A methionine on one strand of a TF-B3 domain-containing protein from Malvaceae offers a long, flexible, nonpolar side chain to anything that approaches. That protein is our target, and the binder is a nanobody, numbered sequentially rather than by an antibody scheme.

Target sequence: MENSGARNKKIKAEHDDINDPWCIKKKLCQSDISGGLSRLLLGSDCVESHILPFWNDDQIAKIKEGLPVTVLDCNTMTEHEMVFKKWNNGANVLMKNWVNDFVKRRELKLGDEIGLFWDNHCSIFKFAVLDQAAS

Starting nanobody: QVQLQESGGGLVQAGGSLRLSCAVSGIDFSKSLLYWYRQAPGKQRELVAIITLSGLTRYADSAKGRFTISRDNTKNTVYLQMDNLKPEDTAVYYCNAFSLLRQYWGQGTQVTVSS

A model of the two together, with the target as the first chain:
Amino acid sequence: MENSGARNKKIKAEHDDINDPWCIKKKLCQSDISGGLSRLLLGSDCVESHILPFWNDDQIAKIKEGLPVTVLDCNTMTEHEMVFKKWNNGANVLMKNWVNDFVKRRELKLGDEIGLFWDNHCSIFKFAVLDQAAS
Amino acid sequence: QVQLQESGGGLVQAGGSLRLSCAVSGIDFSKSLLYWYRQAPGKQRELVAIITLSGLTRYADSAKGRFTISRDNTKNTVYLQMDNLKPEDTAVYYCNAFSLLRQYWGQGTQVTVSS
């Protein structure tokens, strides 16, 4: 009856839950919340393993200067235009509008855990708040 | 209760056109990503087209230039206009919606293109 694996998206009668697709899970640190650069810092291992393999040469070529990306907030179903950039020191960031469109809008605080992944079908990032910090 | 109901399938001659519709209820349609997939006999289900919340569209290579996805948020309906149909377009076409971390599937509508 069922004919698809996880890679091909499961096909069920009612719905498929996304069972932990978040290749990037991050507890927000102070620089993510109050930084003047308006950026979310991403772990290099996750980026190299779960994002870069899906990007073509043109996209890879643009990450040093900044690759325009759309980020869908899956808790609110709102789309946000941002930039993925790899800084000279090797840090990977999502920037442009991070503070206004996420920190302020979602009232994110130190220690909140967020999830992020690249959905190659839609060519967008998908974002969610996975766990809210205590008190 | 979320429901996705496809319609508009049928038998058509090669070179012809069909318009598929998918009526959606039970979720906030205007805040959903909408997709068309298809599955031909003996093949894996494949993506055909996507339309985002803001109306941006993407197409599989096999559909580019011939198929058009669109949405009408006042009728909670997503469409697939299929032009210049070929026998290899024969498949069951499935509507899919993504909303709030879940994907929902319709039961599909058969499209058969004869030579």

Every structure and outcome here comes from computer prediction, and none has been checked by experiment.

The methionine is Met77. The site also includes the target's strand residues Leu72, Glu79 and Ile124, a loop carrying His121 and Cys122, and an acidic stretch around Asp17. Each design below is made from the best design so far and compared with it, and substitutions always refer to the nanobody.

## Tryptophan at 102

What happens with Arg102→Trp in CDR3? The modelled interface deteriorates sharply, and the starting design stays. Arginine forms a salt bridge with the target's Asp17, whereas the tryptophan variant cannot be placed reliably on the target. Lost charge or added bulk could be responsible, and this design cannot separate them.

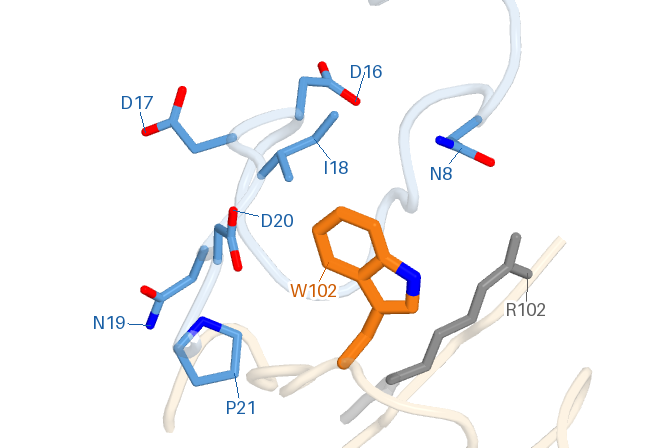
Arg102→Trp near the target's Asp16, Asp17 and Ile18, with the old side chain in gray, the new one in orange and target residues in blue. Dashes in these pictures mark polar contacts in a single prediction; the text goes by what most predictions agree on, which may be fewer bonds.

## Valine at 33

How does Leu33→Val in CDR1 fare? It is expected to be a much weaker binder and is dropped. Leucine rests against the target's Leu72, but with valine no dependable complex emerges. Valine is just as nonpolar, though shorter and branched next to the backbone, so it may simply fail to reach.

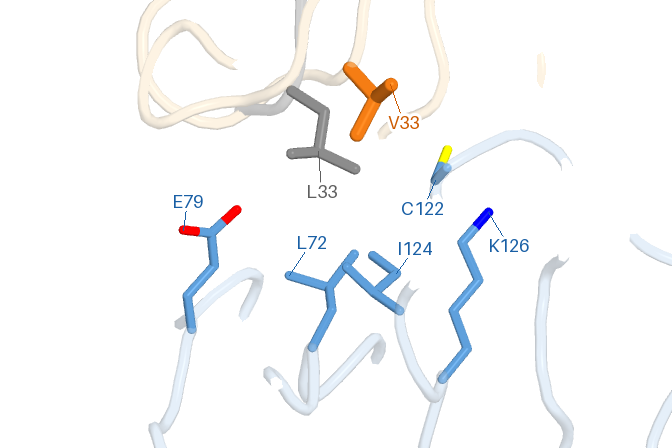
Leu33→Val beside the target's Leu72, Glu79 and Ile124.

## Tyrosine at 98

What does Phe98→Tyr do in CDR3? The modelled interface improves, making this the best design so far. Phenylalanine lies against the target's Ile18, Cys74 and Met77. Tyrosine keeps Cys74 and Met77 but exchanges Ile18 for Lys126. A ring with a polar tip plausibly suits a spot where nonpolar surface borders a lysine, although no new hydrogen bond appears.

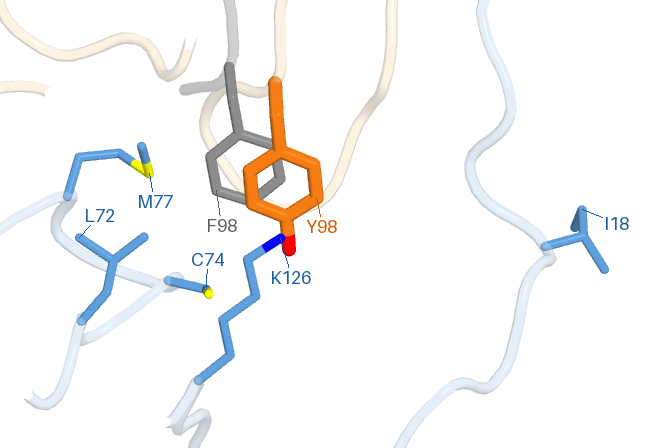
Phe98→Tyr among the target's Ile18, Cys74, Met77 and Lys126.

## Methionine at 35, alanine at 102

What follows from Tyr35→Met in CDR1 together with Arg102→Ala in CDR3? A steep deterioration of the modelled interface, so neither is kept. Tyr35 covers the target's Cys122, while Arg102 touches His15 and pairs with Asp17. Without the ring and the charge, the nanobody has no convincing placement, and either substitution could be the cause.

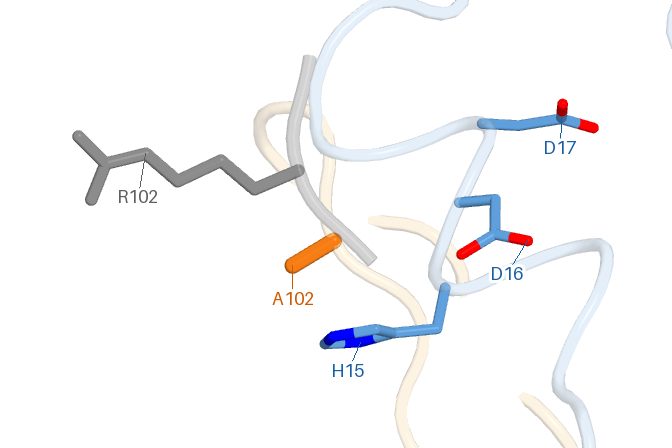
Arg102→Ala, one of the two substitutions, near the target's His15, Asp16 and Asp17.

## Leucine at 58

How does the complex respond to Arg58→Leu in CDR2? The variant is expected to be a far weaker binder, and arginine stays. Arg58 lies along the target's Cys122 and Ser123, hydrogen bonding to the serine. Leucine cannot make that bond and retains only Cys122. The nanobody also shifts, and its Gln107 leaves the target's Ile11. In this background, the polar link may help hold the orientation.

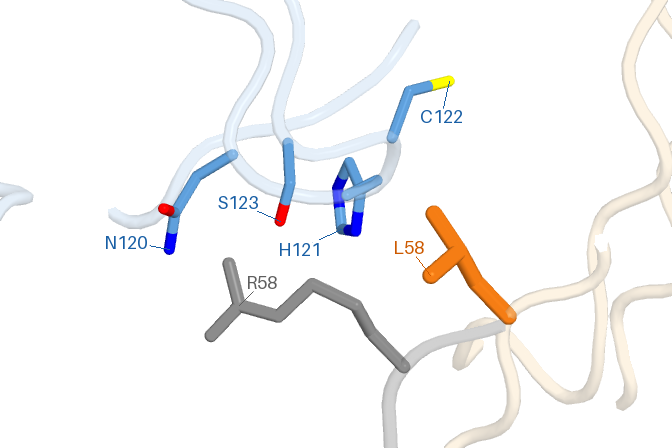
Arg58→Leu beside the target's His121, Cys122 and Ser123.

## Tyrosine at 33

What about Leu33→Tyr in CDR1? This is expected to be a stronger binder, and it joins Tyr98 in the best design so far. Where leucine meets only the target's Leu72, tyrosine also reaches Cys122, Ile124 and Glu79, with a hydrogen bond to the glutamate. The ring seems to fill nonpolar space while its hydroxyl satisfies the acid at the edge. Nearby, the nanobody's Leu53 gains contact with Glu79, and its Arg58 lets go of Ser123.

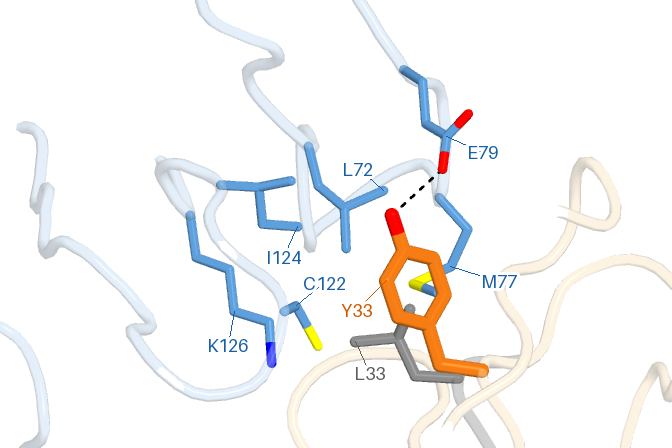
Leu33→Tyr among the target's Leu72, Glu79, Cys122 and Ile124.

## Arginine at 54, phenylalanine at 58

Do Ser54→Arg and Arg58→Phe, both in CDR2, change the picture? The modelled interface is about as good as before, and the pair is not adopted. Serine's hydrogen bond to the target's Glu79 gives way to salt bridges with Glu79 and Glu81. Phe58 still touches Cys122 but lacks arginine's bond to its backbone. The nanobody shifts, bringing its Leu100 onto Thr76 while its Tyr33 loses packing against Glu79, Tyr35 leaves Cys122 and Gln103 releases Asp16. Gains and losses may cancel.

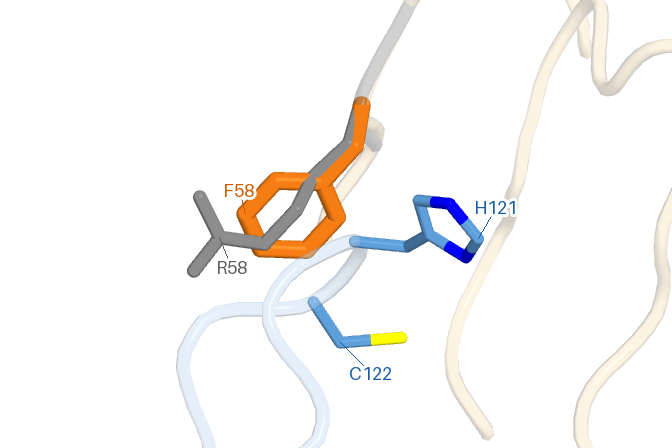
Arg58→Phe near the target's His121 and Cys122, with the old binder laid onto the new pose.

## Arginine at 33

Where does Tyr33→Arg in CDR1 lead? To a much weaker predicted binder, so tyrosine remains. Arginine might seem a natural partner for the target's Glu79, yet the model finds no trustworthy arrangement. Tyrosine also covers Leu72, Cys122 and Ile124, and a charged group probably sits poorly in such nonpolar surroundings.

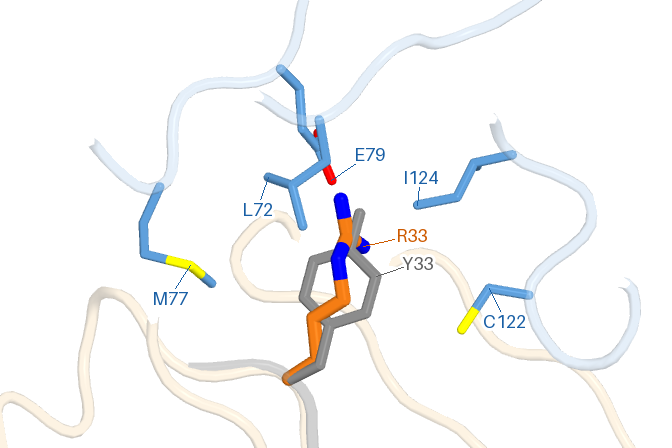
Tyr33→Arg near the target's Leu72, Glu79 and Ile124, with the variant laid onto the earlier design's pose.

## Methionine at 101

Does Leu101→Met in CDR3 make a difference? The modelled interface is essentially unchanged, and leucine is retained. Both side chains nestle against the target's Trp22 and Cys74, and methionine extends to Ala128 as well. This patch appears to accept either nonpolar chain, without rewarding the extra reach.

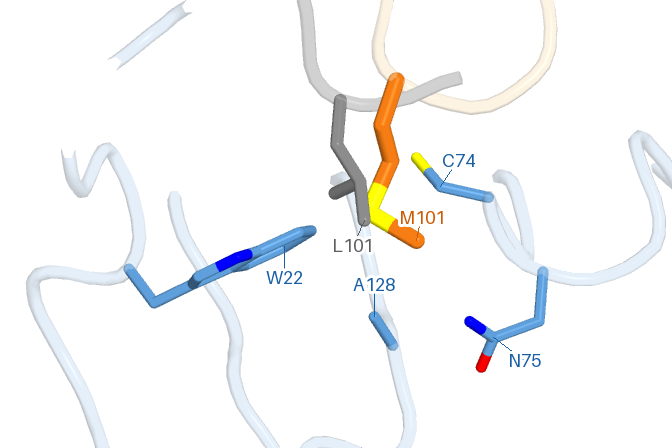
Leu101→Met beside the target's Trp22, Cys74 and Ala128.

## Arginine at 53

What comes of Leu53→Arg in CDR2? The modelled interface deteriorates badly, and the substitution is discarded. Leucine lies across the target's Met77 and Glu79, whereas arginine leaves the binding geometry uncertain. A nearby acid may not compensate for losing compact nonpolar cover over the methionine.

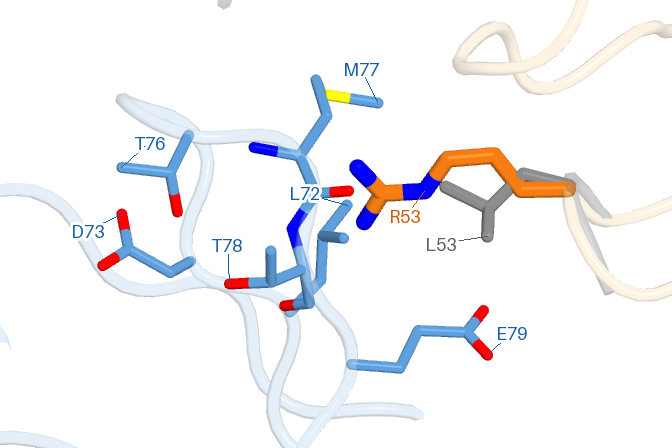
Leu53→Arg near the target's Met77, Thr78 and Glu79, with the variant laid onto the earlier design's pose.

## Leucine at 33, asparagine at 58

How do Tyr33→Leu in CDR1 and Arg58→Asn in CDR2 work together? The result is expected to be a weaker binder and is set aside. Leu33 retreats to the target's Leu72 alone, giving up Glu79, Cys122 and Ile124. Asn58 bonds to the backbone of His121 in place of arginine's hold on Cys122. The decline fits tyrosine's earlier advantage over leucine, though asparagine's share is unknown.

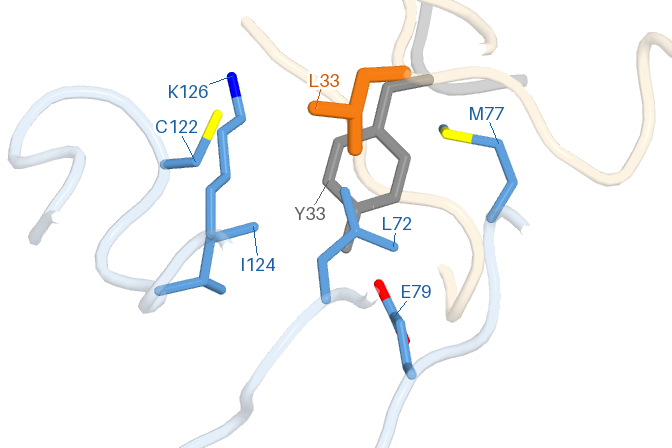
Tyr33→Leu among the target's Leu72, Glu79, Cys122 and Ile124.

## Leucine at 58, with Tyr33 present

What does Arg58→Leu do now that position 33 is tyrosine? The modelled interface holds about level, and arginine is kept. Leucine preserves contact with the target's Cys122 but loses the backbone hydrogen bond, while the nanobody's Gln3 picks up Ile11. This same substitution was very costly with Leu33. Tyr33, which also reaches Cys122, perhaps steadies this region enough to make arginine dispensable.

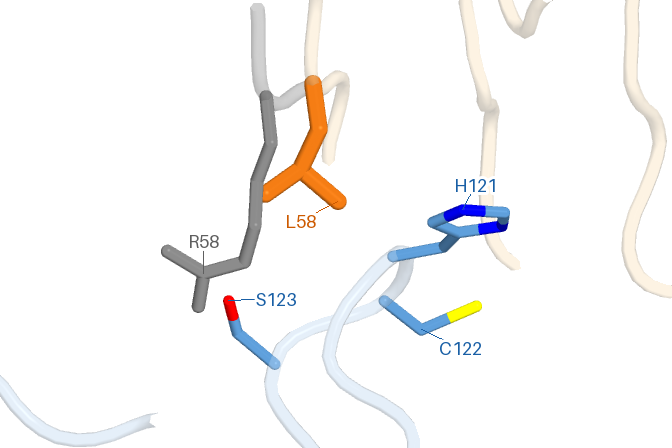
Arg58→Leu next to the target's His121, Cys122 and Ser123.

## Glutamate at 102

What is the effect of reversing a CDR3 charge with Arg102→Glu? Predicted binding is about the same, and the best design so far stands. The salt bridge to the target's Asp17 disappears, and glutamate finds no lasting partner. The nanobody's Gln103 and Trp105 lose backbone bonds to Asp16 and Glu14, and its Tyr104 leaves His15.

These lost contacts do not explain the even outcome. The salt bridge looks optional here, so the earlier setback with tryptophan may reflect its bulk or the absence of Tyr33 and Tyr98.

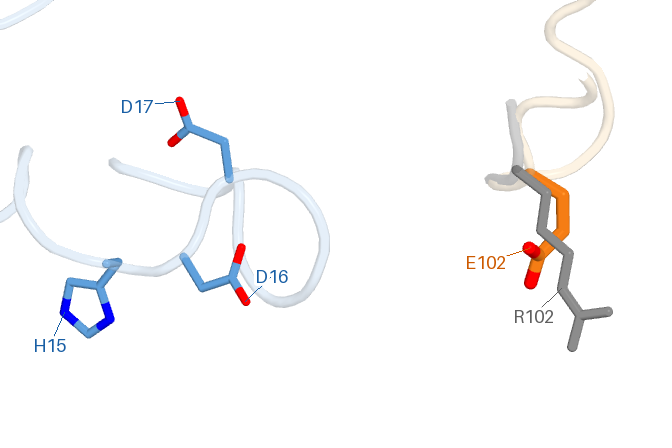
Arg102→Glu near the target's His15, Asp16 and Asp17.

## Tryptophan at 50, valine at 99

What do Ile50→Trp in CDR2 and Ser99→Val in CDR3 bring? A large deterioration in the modelled interface, and both are left behind. Isoleucine fits against the target's His121 and Cys122, but tryptophan keeps only Cys122. Valine, like serine, merely grazes Met77. The nanobody's Tyr98 gains Leu72, while its Tyr33 and Arg58 both lose Cys122. Crowding by tryptophan is a plausible cause, though valine is not tested separately.

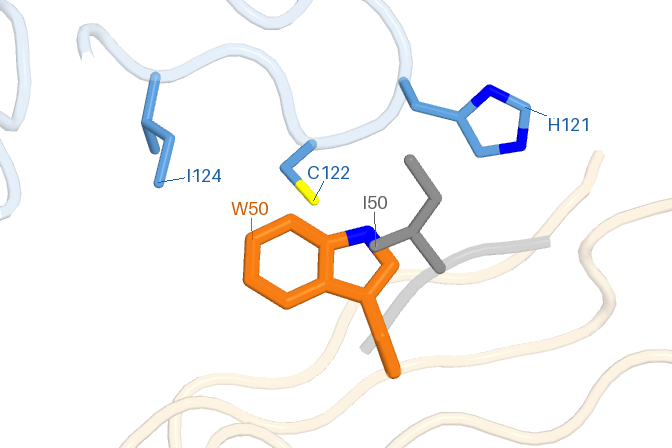
Ile50→Trp beside the target's His121, Cys122 and Ile124.

## Methionine at 98, tryptophan at 100

How does CDR3 take Tyr98→Met with Leu100→Trp? A far weaker binder is expected, so the pair goes no further. Tyr98 spans the target's Cys74, Met77 and Lys126, and Leu100 also leans on Met77. With both replaced, the prediction settles on no credible complex. Shape seems to matter here as well as hydrophobicity, but either substitution could be responsible.

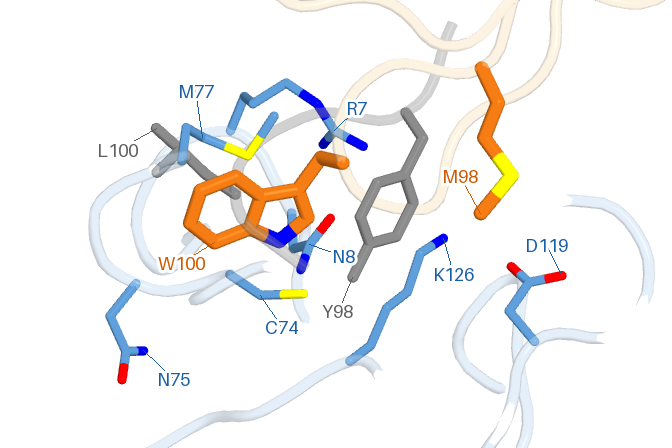
Tyr98→Met and Leu100→Trp near the target's Cys74, Met77 and Lys126.

## Arginine at 52, tyrosine at 99

What results from Thr52→Arg in CDR2 plus Ser99→Tyr in CDR3? The modelled interface improves, and both enter the best design so far. Threonine only brushes the target's Glu79, whereas arginine forms a salt bridge with it and lies against Ile124. Tyrosine turns serine's glancing contact with Met77 into real packing. The nanobody's Arg58 also regains Ser123 and moves its backbone-directed bond from Cys122 to His121. Both longer side chains appear to close gaps, but the credit cannot be divided.

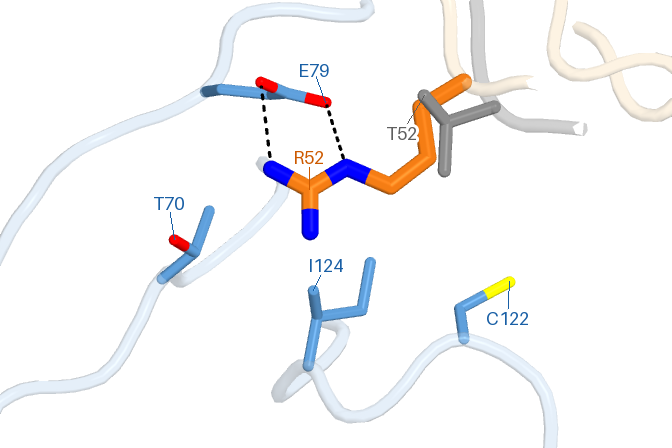
Thr52→Arg near the target's Thr70, Glu79 and Ile124.

## Glutamine at 50, valine at 53

What happens when CDR2 receives Ile50→Gln and Leu53→Val? The modelled interface deteriorates greatly, and neither is carried forward. Glutamine hardly reaches the target's Cys122 and gives up isoleucine's contact with His121. Valine keeps no steady hold where leucine touched Met77 and Glu79. The nanobody's Arg102 regains its salt bridge with Asp17, but its Tyr33 and Arg58 lose packing against Cys122, and Tyr104 leaves Ala13. Added polarity at 50, shorter reach at 53, or both may account for the decline.

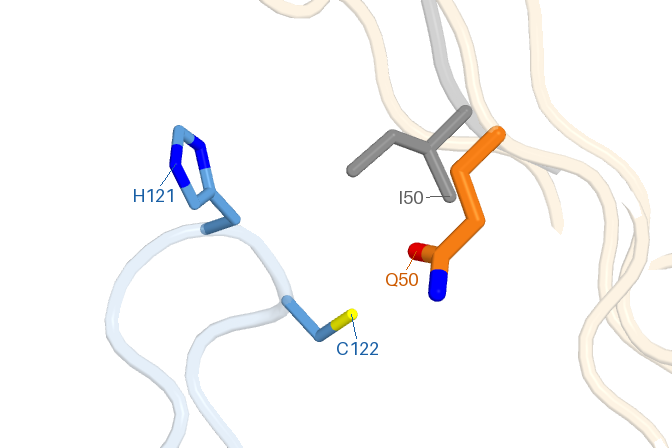
Ile50→Gln beside the target's His121 and Cys122.

## What this target wants

The best design overall carries Leu33→Tyr, Thr52→Arg, Phe98→Tyr and Ser99→Tyr. Its interface is predicted with confidence, and it is expected to be a much stronger binder than the starting nanobody.

Final nanobody: QVQLQESGGGLVQAGGSLRLSCAVSGIDFSKSYLYWYRQAPGKQRELVAIIRLSGLTRYADSAKGRFTISRDNTKNTVYLQMDNLKPEDTAVYYCNAYYLLRQYWGQGTQVTVSS

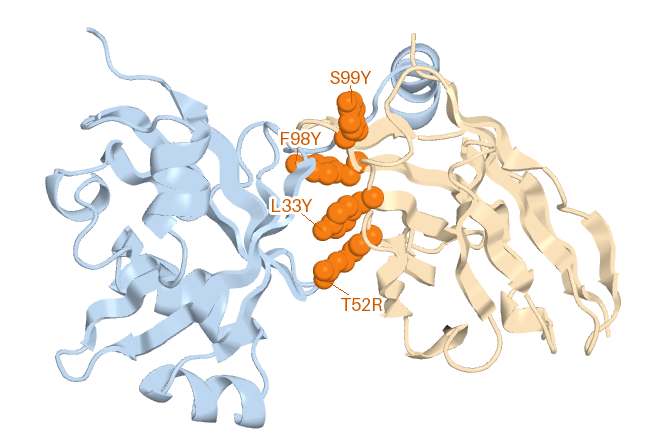
The whole final complex, with the target in pale blue, the binder in pale orange and side chains that differ from the start as orange spheres.

The predictions favor aromatic and nonpolar cover over the target's Leu72, Cys74 and Met77. The clearest choices are the nanobody's Tyr33, which adds a hydrogen bond to Glu79, and Tyr98, which extends to Lys126. Leu53, Tyr99 and Leu100 surround Met77, while leucine or methionine at 101 serves the Trp22 patch.

At the target's His121–Cys122 loop, the predictions favor keeping the nanobody's Ile50 and Tyr35, although these were only changed alongside other positions. Arginine at 52, favored together with Tyr99, supplies a charged partner for Glu79. Positions 58 and 102 tolerate some replacements in designs containing Tyr33 and Tyr98.

The predictions argue against arginine at 33 or 53, despite the nearby glutamate, and against shortening position 33 to valine. Tryptophan also deserves caution, since every design introducing it fares far worse. What they favor is well-fitted rings and nonpolar chains across the center, with polar groups reaching partners at its edge.